# Fitting a nanobody to an autophagy-related protein

This site on an autophagy-related protein poses a mixed chemical problem. Greasy side chains lie among charged loops and exposed backbone groups, so a binder must cover nonpolar surface while leaving polar atoms with hydrogen-bond partners.

Target sequence: MAKISFKMEHPLERRQAEAARIREKYPDRIPVIVERAEKSDIPDIDKKKYLVPADLTVGQFVYVVRKRIKLTPEKAIFIFIKNILPPTAAMMSAIYEENKDEDGFLYMTYSGENTFGSLIM

Starting nanobody sequence: QVQLVESGGGLVQAGGSLRLSCAASGFTVSTNAMGWYRQAPGKQRELVAAIDSSGATAYADFVKGRFTISRGNAKNTVYLQMNSLSVEDTAVYYCATPLIDPSLGIGLMYWGQGTQVTVSS

Predicted starting complex, target first:
């Protein structure tokens, strides 16, 4: 059986409540969900939910994801938000405000391939 | 150096058709995922259609069977056939591909300059 996505595991109302609780309790953090694209052979991530400092750049957060999945330095990673690879210099706070889901989480999909992470839309 | 050059845009009456072309250089279209995106004034850039290296395609829901993405491997070119156009399709259309930045080991989106499509009623 395929792994269940965060949205499939949790109904909308609970995701909204959780994101709101995080933003209220930790206003300087961005609630982010990180999931592997289904068709990728890149290592899976063992923790999907991250509270990311708002002043972190996308590139700095990608480094965190690389370390979490133990990706060796010579391997490439593609990280998508809404079918687009965000600029590495962008602030996570700016990305969040532009791209947050209706539930209040920012969703990021990663792959080891140059396929679009949302081709499974 | 990676370059994407879109062409084929223009003014067309509602119900009409256009075929967009994206000539690629610096990489091989047949071995990479390719996508068409669009951006209307005041709106976020959105995926229209994508094709992966296996030839599998995906389309945004608003396409509703009206558009077809394809590629001409001998010409290193990606196409978007747009039929039954309506005013809501008015936008700048961009060709894009996610490629690895060899210095960073991260996927980056490479964009063309865009081609304007204007649908008049």
């Amino acid at each position: 059986m395929a792994k269940i996505s965060f949205k499939m595991e949790h109904p909308l109302e609970r995701r909204q409540a959780e994101a709101a609780r995080i933003r209220e309790k930790y206003p300087d953090r961005i609630p982010v969900i990180v999931e592997r694209a289904e068709k990728s052979d890149i290592p899976d991530i063992d923790k999907k939910k991250y509270l990311v400092p708002a002043d972190l750049t996308v590139g700095q957060f990608v480094y965190v994801v690389r370390k979490r999945i133990k990706l060796t330095p010579e391997k490439a990673i593609f990280i998508f938000i809404k079918n687009i690879l965000p600029p590495t210099a962008a602030m996570m706070s700016a990305i969040y405000e532009e791209n947050k889901d209706e539930d209040g989480f920012l969703y990021m999909t990663y792959s080891g391939e140059n396929t679009f992470g949302s081709l499974i839309m | 150096q990676v370059q994407l050059v879109e062409s084929g845009g223009g003014l067309v009456q509602a119900g009409g058709s256009l075929r967009l072309s994206c000539a690629a250089s610096g990489f091989t279209v047949s071995t990479n995922a390719m996508g068409w995106y669009r951006q209307a004034p005041g709106k976020q850039r959105e995926l229209v259609a994508a094709i992966d290296s296996s030839g599998a395609t995906a389309y945004a829901d608003f396409v509703k069977g009206r558009f077809t993405i394809s590629r001409g491997n001998a010409k290193n070119t990606v196409y978007l056939q747009m039929n039954s156009l309506s005013v809501e399709d008015t936008a700048v259309y961009y060709c894009a591909t996610p490629l690895i930045d060899p210095s960073l080991g991260i996927g980056l989106m490479y964009w063309g300059q865009g081609t304007q499509v204007t649908v008049s009623s």

All structures and binding outcomes here are computed, not measured in an experiment. Residues are numbered sequentially along each chain, without an antibody scheme.

In the starting model, the binder's CDR3 loop pairs its backbone with target I77 and covers target F78 and L85. CDR1 and CDR2 meet target F116, while the framework rests on target N83 and I84. Every change is made in the binder, and each mutant is compared with the parent sequence, meaning the best design so far.

## 1. A58G/L104V

A58 in CDR2 grazes target M121, and L104 in CDR3 has no lasting target contact. According to the prediction, A58G/L104V makes the binder better at holding the target, and both changes enter the parent sequence.

G58 now brushes target L119 and I120, and V104 just reaches target R66. Such light contacts do not explain the gain, and neither change can be credited alone.

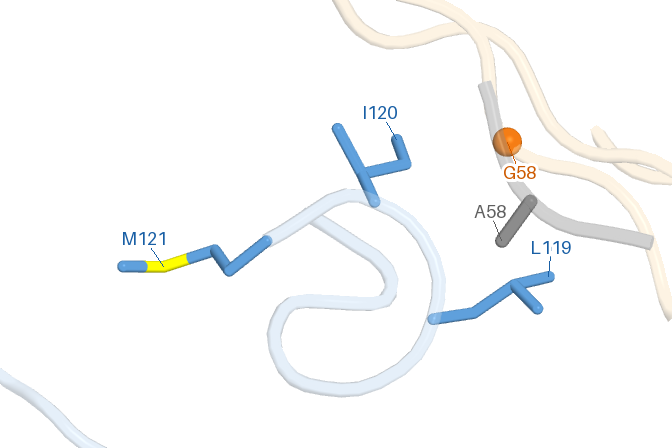
A58G near target L119, I120 and M121, with the old side chain gray, the new one orange and target residues blue. Dashes in these pictures mark polar contacts in a single prediction; the description keeps to bonds found in a majority of the models.

## 2. A33V

A33 in CDR1 rests its methyl group against target F116. With A33V in place, the binder is predicted to bind far worse, so alanine stays.

The model finds no reliable binding arrangement. Valine branches right next to the backbone, and there may be too little room for that beside the target's aromatic ring.

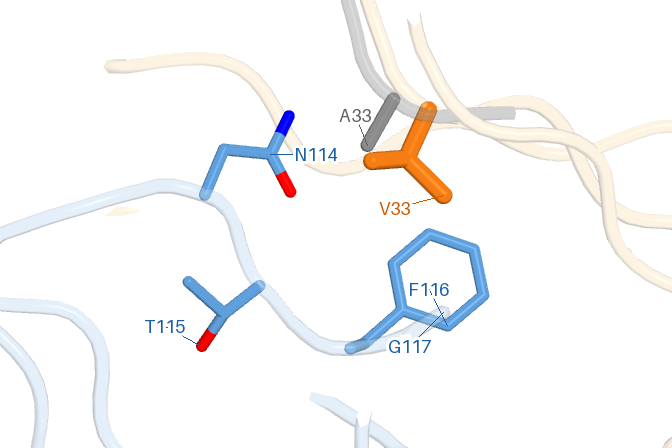
A33V beside target N114, T115, F116 and G117.

## 3. G35F/G58V

G35 in CDR1 lightly touches target F116, while G58 brushes target L119 and I120. With G35F/G58V installed, the mutant is expected to prove a far inferior binder, and both glycines remain.

The complex is too uncertain to read contacts from. A ring at position 35 could crowd target F116, or valine could fit poorly at 58, but this pair cannot separate those possibilities.

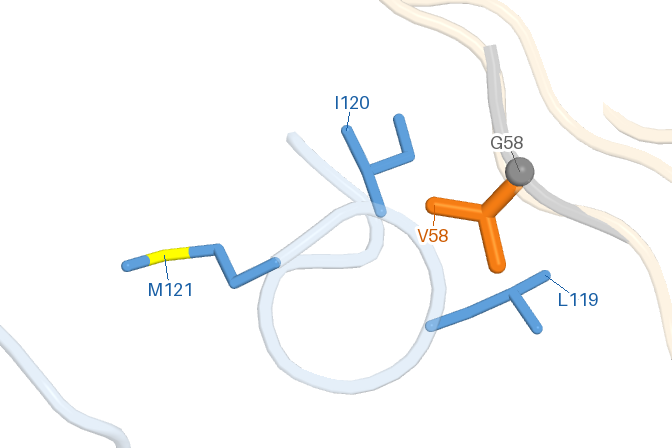
G58V laid onto the parent's pose, near target L119, I120 and M121.

## 4. G105L

G105 in CDR3 uses its backbone to hydrogen-bond with target R66 and the backbone of target I77. G105L pushes predicted binding upward and joins the parent sequence.

Leucine keeps the I77 bond and lies against target E74, K75 and A76. The R66 bond disappears, as does the contact of binder P98 with target L85. The added packing probably outweighs these losses, since even charged residues offer nonpolar carbon stems to lean on.

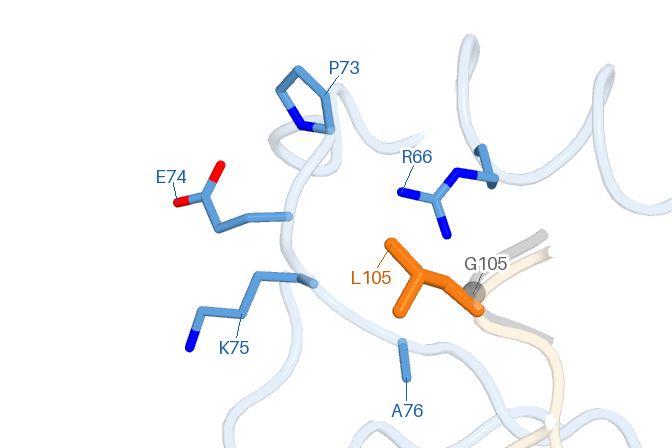
G105L beside target R66, E74, K75 and A76.

## 5. D52M

D52 in CDR2 makes no consistent contact with the target. According to the prediction, D52M makes the binder worse at holding the target, so aspartate is retained.

Methionine reaches target T115, F116 and I120, but these added contacts do not explain the decline. Ordering a flexible side chain, or losing a polar group that supports CDR2, may cost more than the packing returns.

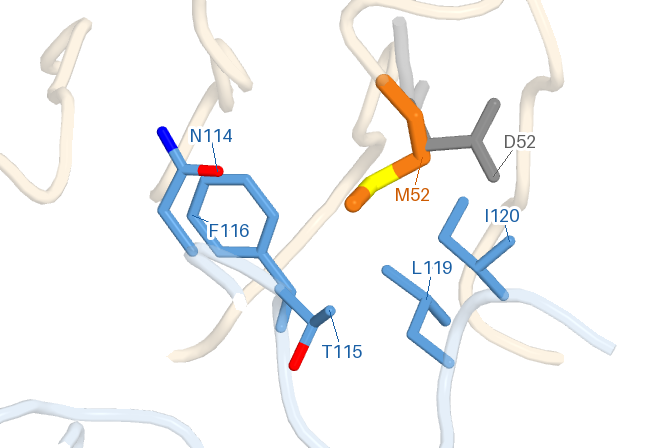
D52M with target T115, F116 and I120.

## 6. A56S/L105G

A56 in CDR2 has no steady partner, whereas L105 lies along target E74, K75 and A76. With A56S/L105G in place, modelled binding is far worse, and neither change is kept.

S56 also finds no partner. G105 keeps the bond to target I77 and regains the one to R66, but loses all side-chain packing. Mutant 4 suggests that this reversal is responsible for some of the drop, though serine may contribute.

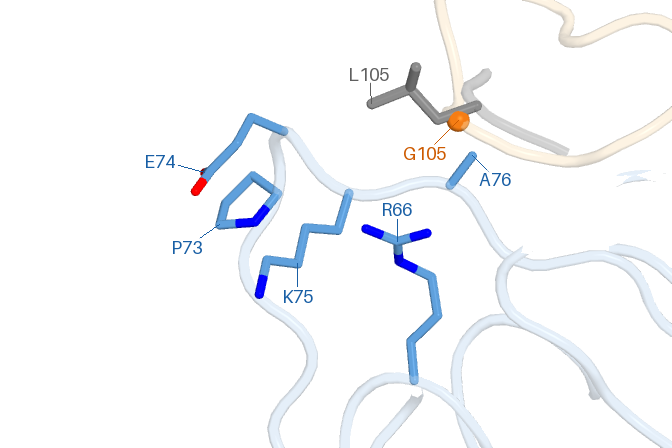
L105G near target R66, E74, K75 and A76.

## 7. L105V

This change shortens the side chain that covers target E74, K75 and A76. With L105V installed, the mutant is predicted to be an inferior binder, so the parent sequence keeps leucine.

Valine retains target K75, A76 and the I77 bond, but no longer reaches E74. The bond to target R66 returns, and binder P98 meets target L85 again. These recoveries apparently fail to compensate for the shorter reach.

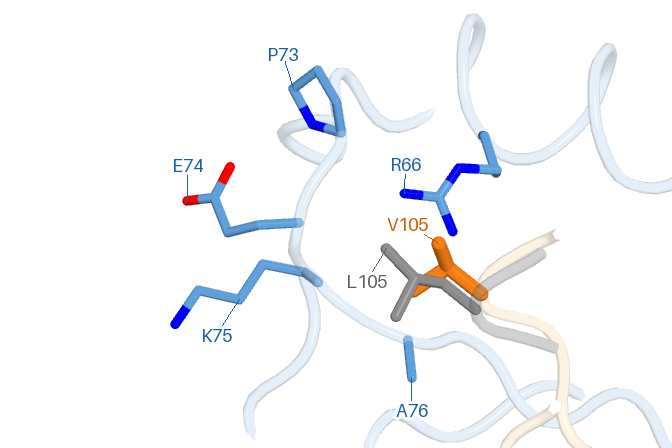
L105V alongside target R66, E74, K75 and A76.

## 8. P98A

P98 in CDR3 sits against the rings of target F78 and F116. P98A moves computed binding upward and is carried forward.

Alanine touches target F78, L85 and N114, giving up F116. Elsewhere, binder A33 gains target N114, and binder D52 gains target I120. Removing proline's rigid ring may let the neighboring loops settle more closely onto the target.

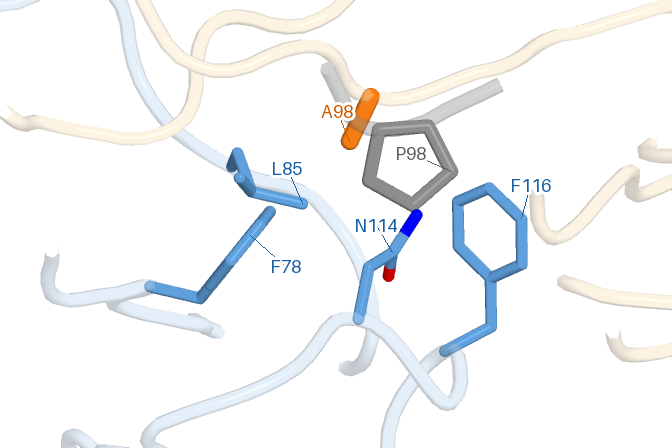
P98A among target F78, L85, N114 and F116.

## 9. G107M

G107 in CDR3 pairs backbone to backbone with target I77. According to the prediction, G107M makes the binder far worse at holding the target, and glycine stays.

No dependable pose emerges. Glycine allows close approach and unusual backbone angles, and the pairing may need either property.

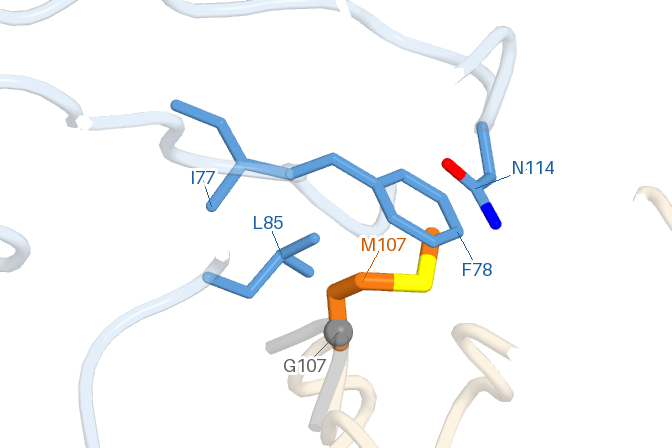
G107M laid onto the parent's pose, with target I77, F78, L85 and N114.

## 10. L105Q

L105 contacts target E74, K75 and A76 while its backbone bonds to target I77. With L105Q in place, the binder is expected to bind better, and glutamine enters the parent sequence.

Q105 loses K75 but keeps E74, A76 and the I77 bond, and its backbone again bonds to target R66. It seems to combine leucine's reach with the bond seen for glycine and valine. Its polar tip may also suit this charged neighborhood, although no side-chain hydrogen bond is modelled.

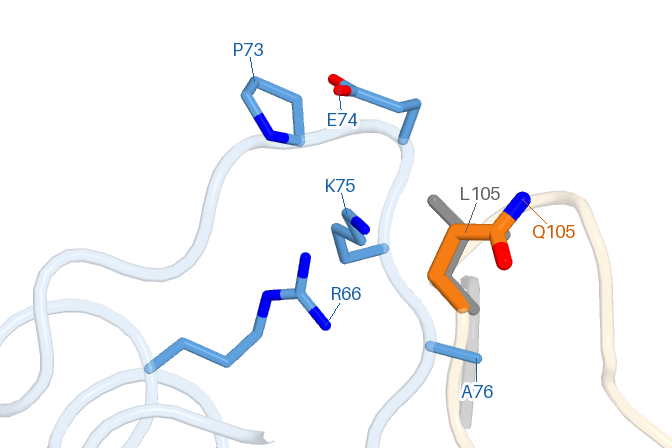
L105Q next to target R66, E74, K75 and A76.

## 11. A98L

A98 nestles against target F78, L85 and N114. With A98L installed, the mutant is modelled as an inferior binder, so alanine remains.

Leucine keeps those partners and adds target F80, T115 and F116. However, binder L47 loses target F116, and binder I106 loses target T88. The larger side chain probably acts as a wedge, gaining local contact while loosening the fit elsewhere.

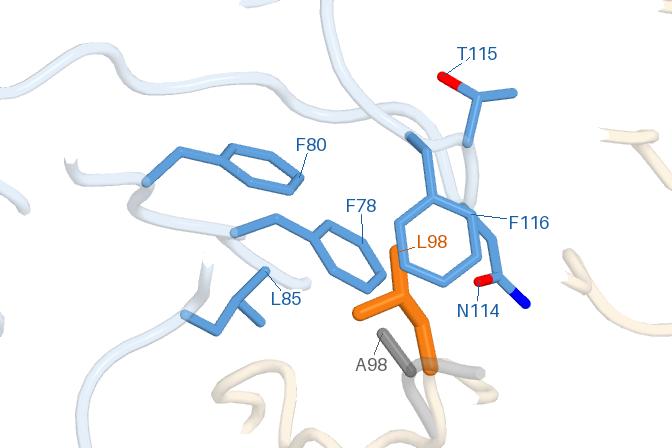
A98L among target F78, F80, L85, N114, T115 and F116.

## 12. G107Y

This change puts an aromatic ring on the residue at 107, where glycine's backbone bonds to target I77. G107Y pushes predicted binding sharply downward and is set aside.

The model cannot place this mutant with confidence. Flat tyrosine fares as flexible methionine does, which suggests that neither shape finds room beside the target strand.

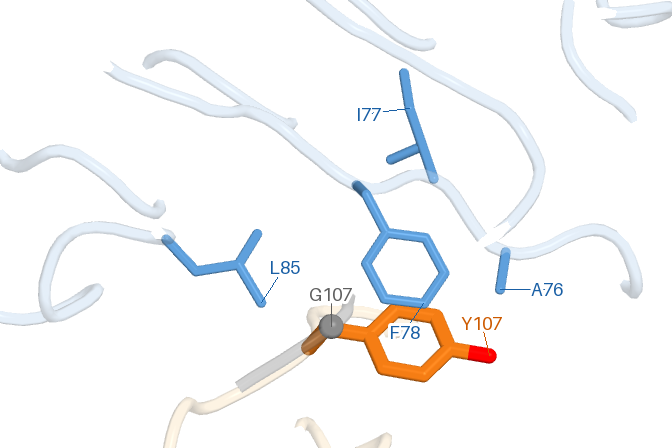
G107Y near target A76, I77, F78 and L85.

## 13. A98I/Q105G

A98 touches target F78, L85 and N114, while the Q105 side chain leans on target E74 and A76. According to the prediction, A98I/Q105G makes the binder far worse at holding the target. The parent sequence is unchanged.

Isoleucine adds target F80 and F116, plus a backbone hydrogen bond to N114. G105 preserves the bonds to target R66 and I77 but loses the packing. Crowding at 98 and lost coverage at 105 both fit earlier mutants, though their shares are unknown.

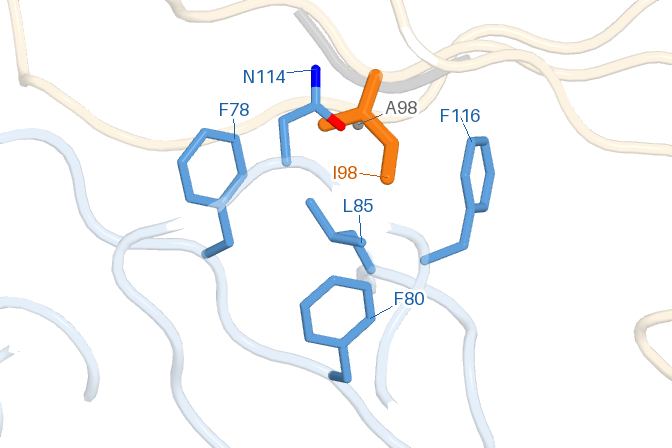
A98I with target F78, F80, L85, N114 and F116.

## 14. A98P

Proline returns in place of the alanine that meets target F78, L85 and N114. With A98P in place, computed binding is worse, and alanine is kept.

Proline contacts target F78, N114 and F116 but misses L85. This agrees with mutant 8, now with glutamine at 105, and suggests that a small residue without a ring seats the loop better.

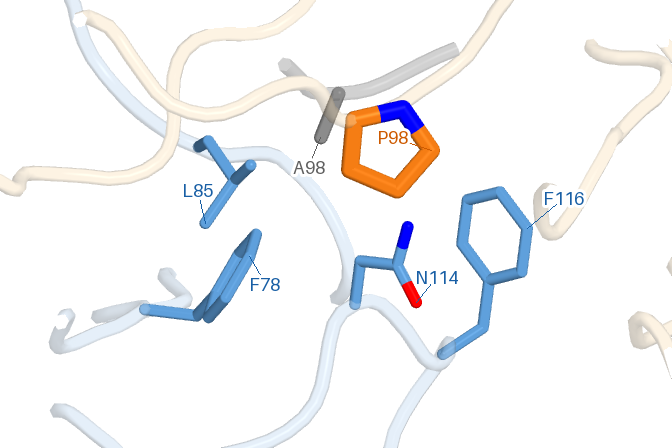
A98P beside target F78, L85, N114 and F116.

## 15. Q105L/M109Q

Q105 lies against target E74 and A76, and M109 in CDR3 spans target I84, L85 and F116. With Q105L/M109Q installed, the mutant is expected to prove an inferior binder, so neither change is adopted.

L105 gains target K75 but loses the R66 bond. Q109 touches target L85 and hydrogen-bonds to its backbone, but leaves I84 and F116. A polar amide may suit this greasy patch poorly, yet leucine already ranks below glutamine at 105, so the effect of M109Q is unresolved.

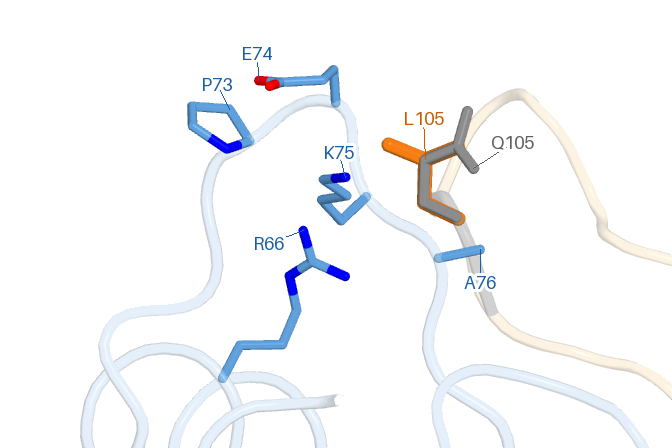
Q105L near target R66, E74, K75 and A76.

## 16. A56G/T97E

In the current parent sequence, A56 grazes target I120, and T97 in CDR3 just reaches target F116. A56G/T97E moves predicted binding downward and is not carried forward.

G56 loses its contact, while E97 still only brushes F116. Binder L47 separates from target F116, and binder A98 from target L85. A charge near nonpolar surface or a looser CDR2 could disturb the fit, but neither is tested alone.

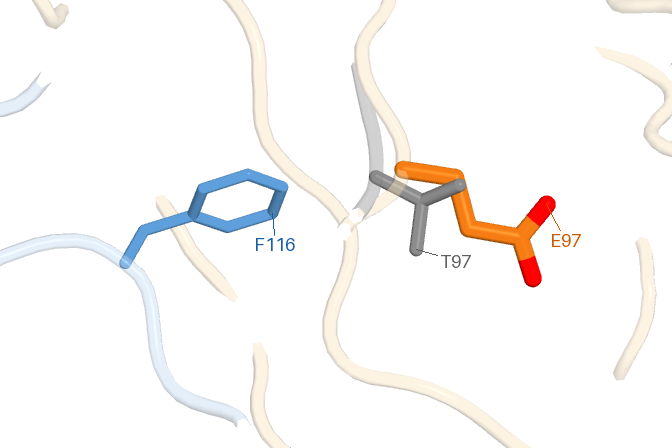
T97E beside target F116.

## 17. Y59I

Y59 in CDR2 makes glancing contact with target L119. According to the prediction, Y59I makes the binder about as good as before at holding the target, and tyrosine stays.

Isoleucine touches L119 just as lightly, and binder Q105 picks up target K75 without evident benefit. Position 59 is probably too peripheral for this swap to matter.

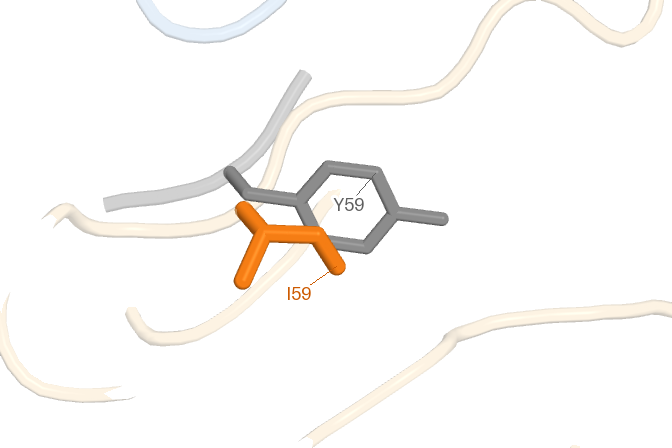
Y59I, with no target residue close enough to be drawn.

## 18. G107D

Here a short, acidic residue replaces the glycine paired with target I77. With G107D in place, the binder is predicted to bind far worse, so glycine is retained.

Again there is no trustworthy pose. Aspartate, methionine and tyrosine differ widely in chemistry, so their shared problem is probably the loss of glycine's small size or backbone freedom.

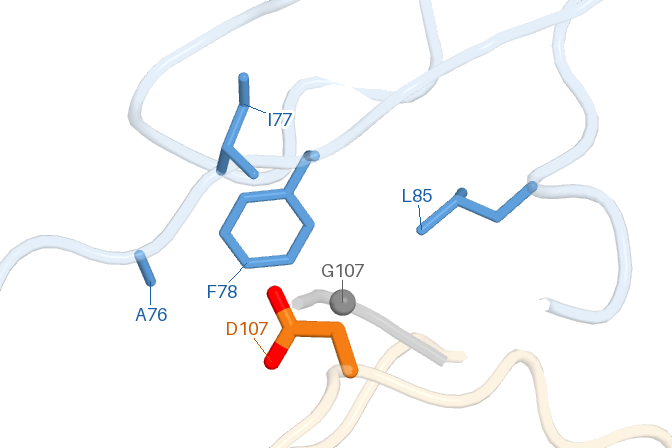
G107D laid onto the parent's pose, with target A76, I77, F78 and L85.

## What this target wants from a binder

The best design of the series is mutant 10, which differs from the start by A58G/P98A/L104V/G105Q. Its predicted binding is far better than the start's, and its interface is modelled with confidence.

Final sequence: QVQLVESGGGLVQAGGSLRLSCAASGFTVSTNAMGWYRQAPGKQRELVAAIDSSGATGYADFVKGRFTISRGNAKNTVYLQMNSLSVEDTAVYYCATALIDPSVQIGLMYWGQGTQVTVSS

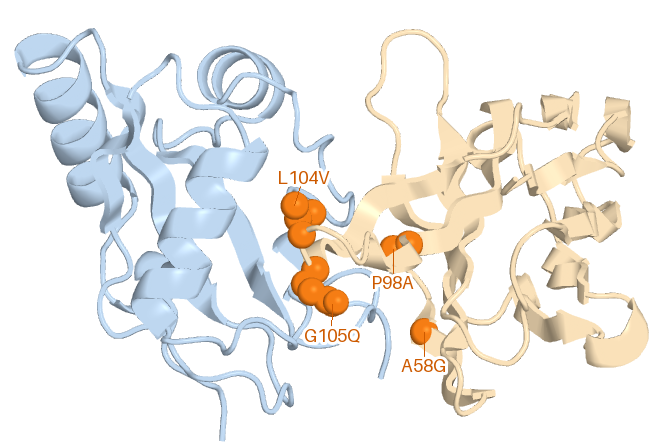
The whole final complex, with the target pale blue, the binder pale orange and side chains that differ from the start as orange spheres.

The predictions favor a CDR3 that pairs its backbone with target I77 through positions 105 and 107. They prefer glycine at 107 and, at 105, a side chain long enough to reach target E74, with glutamine ahead of leucine. Small alanines are favored at 98, against target F78 and L85, and at 33, against target F116. G58 and V104 are supported only as a pair.

Nonpolar packing surrounds these positions in the model. Binder I100 covers target A76 and F78, binder I106 meets target V62 and T88, and binder M109 spans target I84, L85 and F116. Binder Y37, L47, A50 and W111 extend the cover over target I84 and F116, while binder Y37 and Q44 supply hydrogen bonds to target K82, N83 and E98. None of these binder residues is varied alone, so their importance is inferred from the structure.

The predictions argue against any side chain at 107, extra bulk at 33 or 98, a short residue at 105, and methionine in place of D52. At this site they favor added contact where it leaves the close fit of the surrounding loops intact.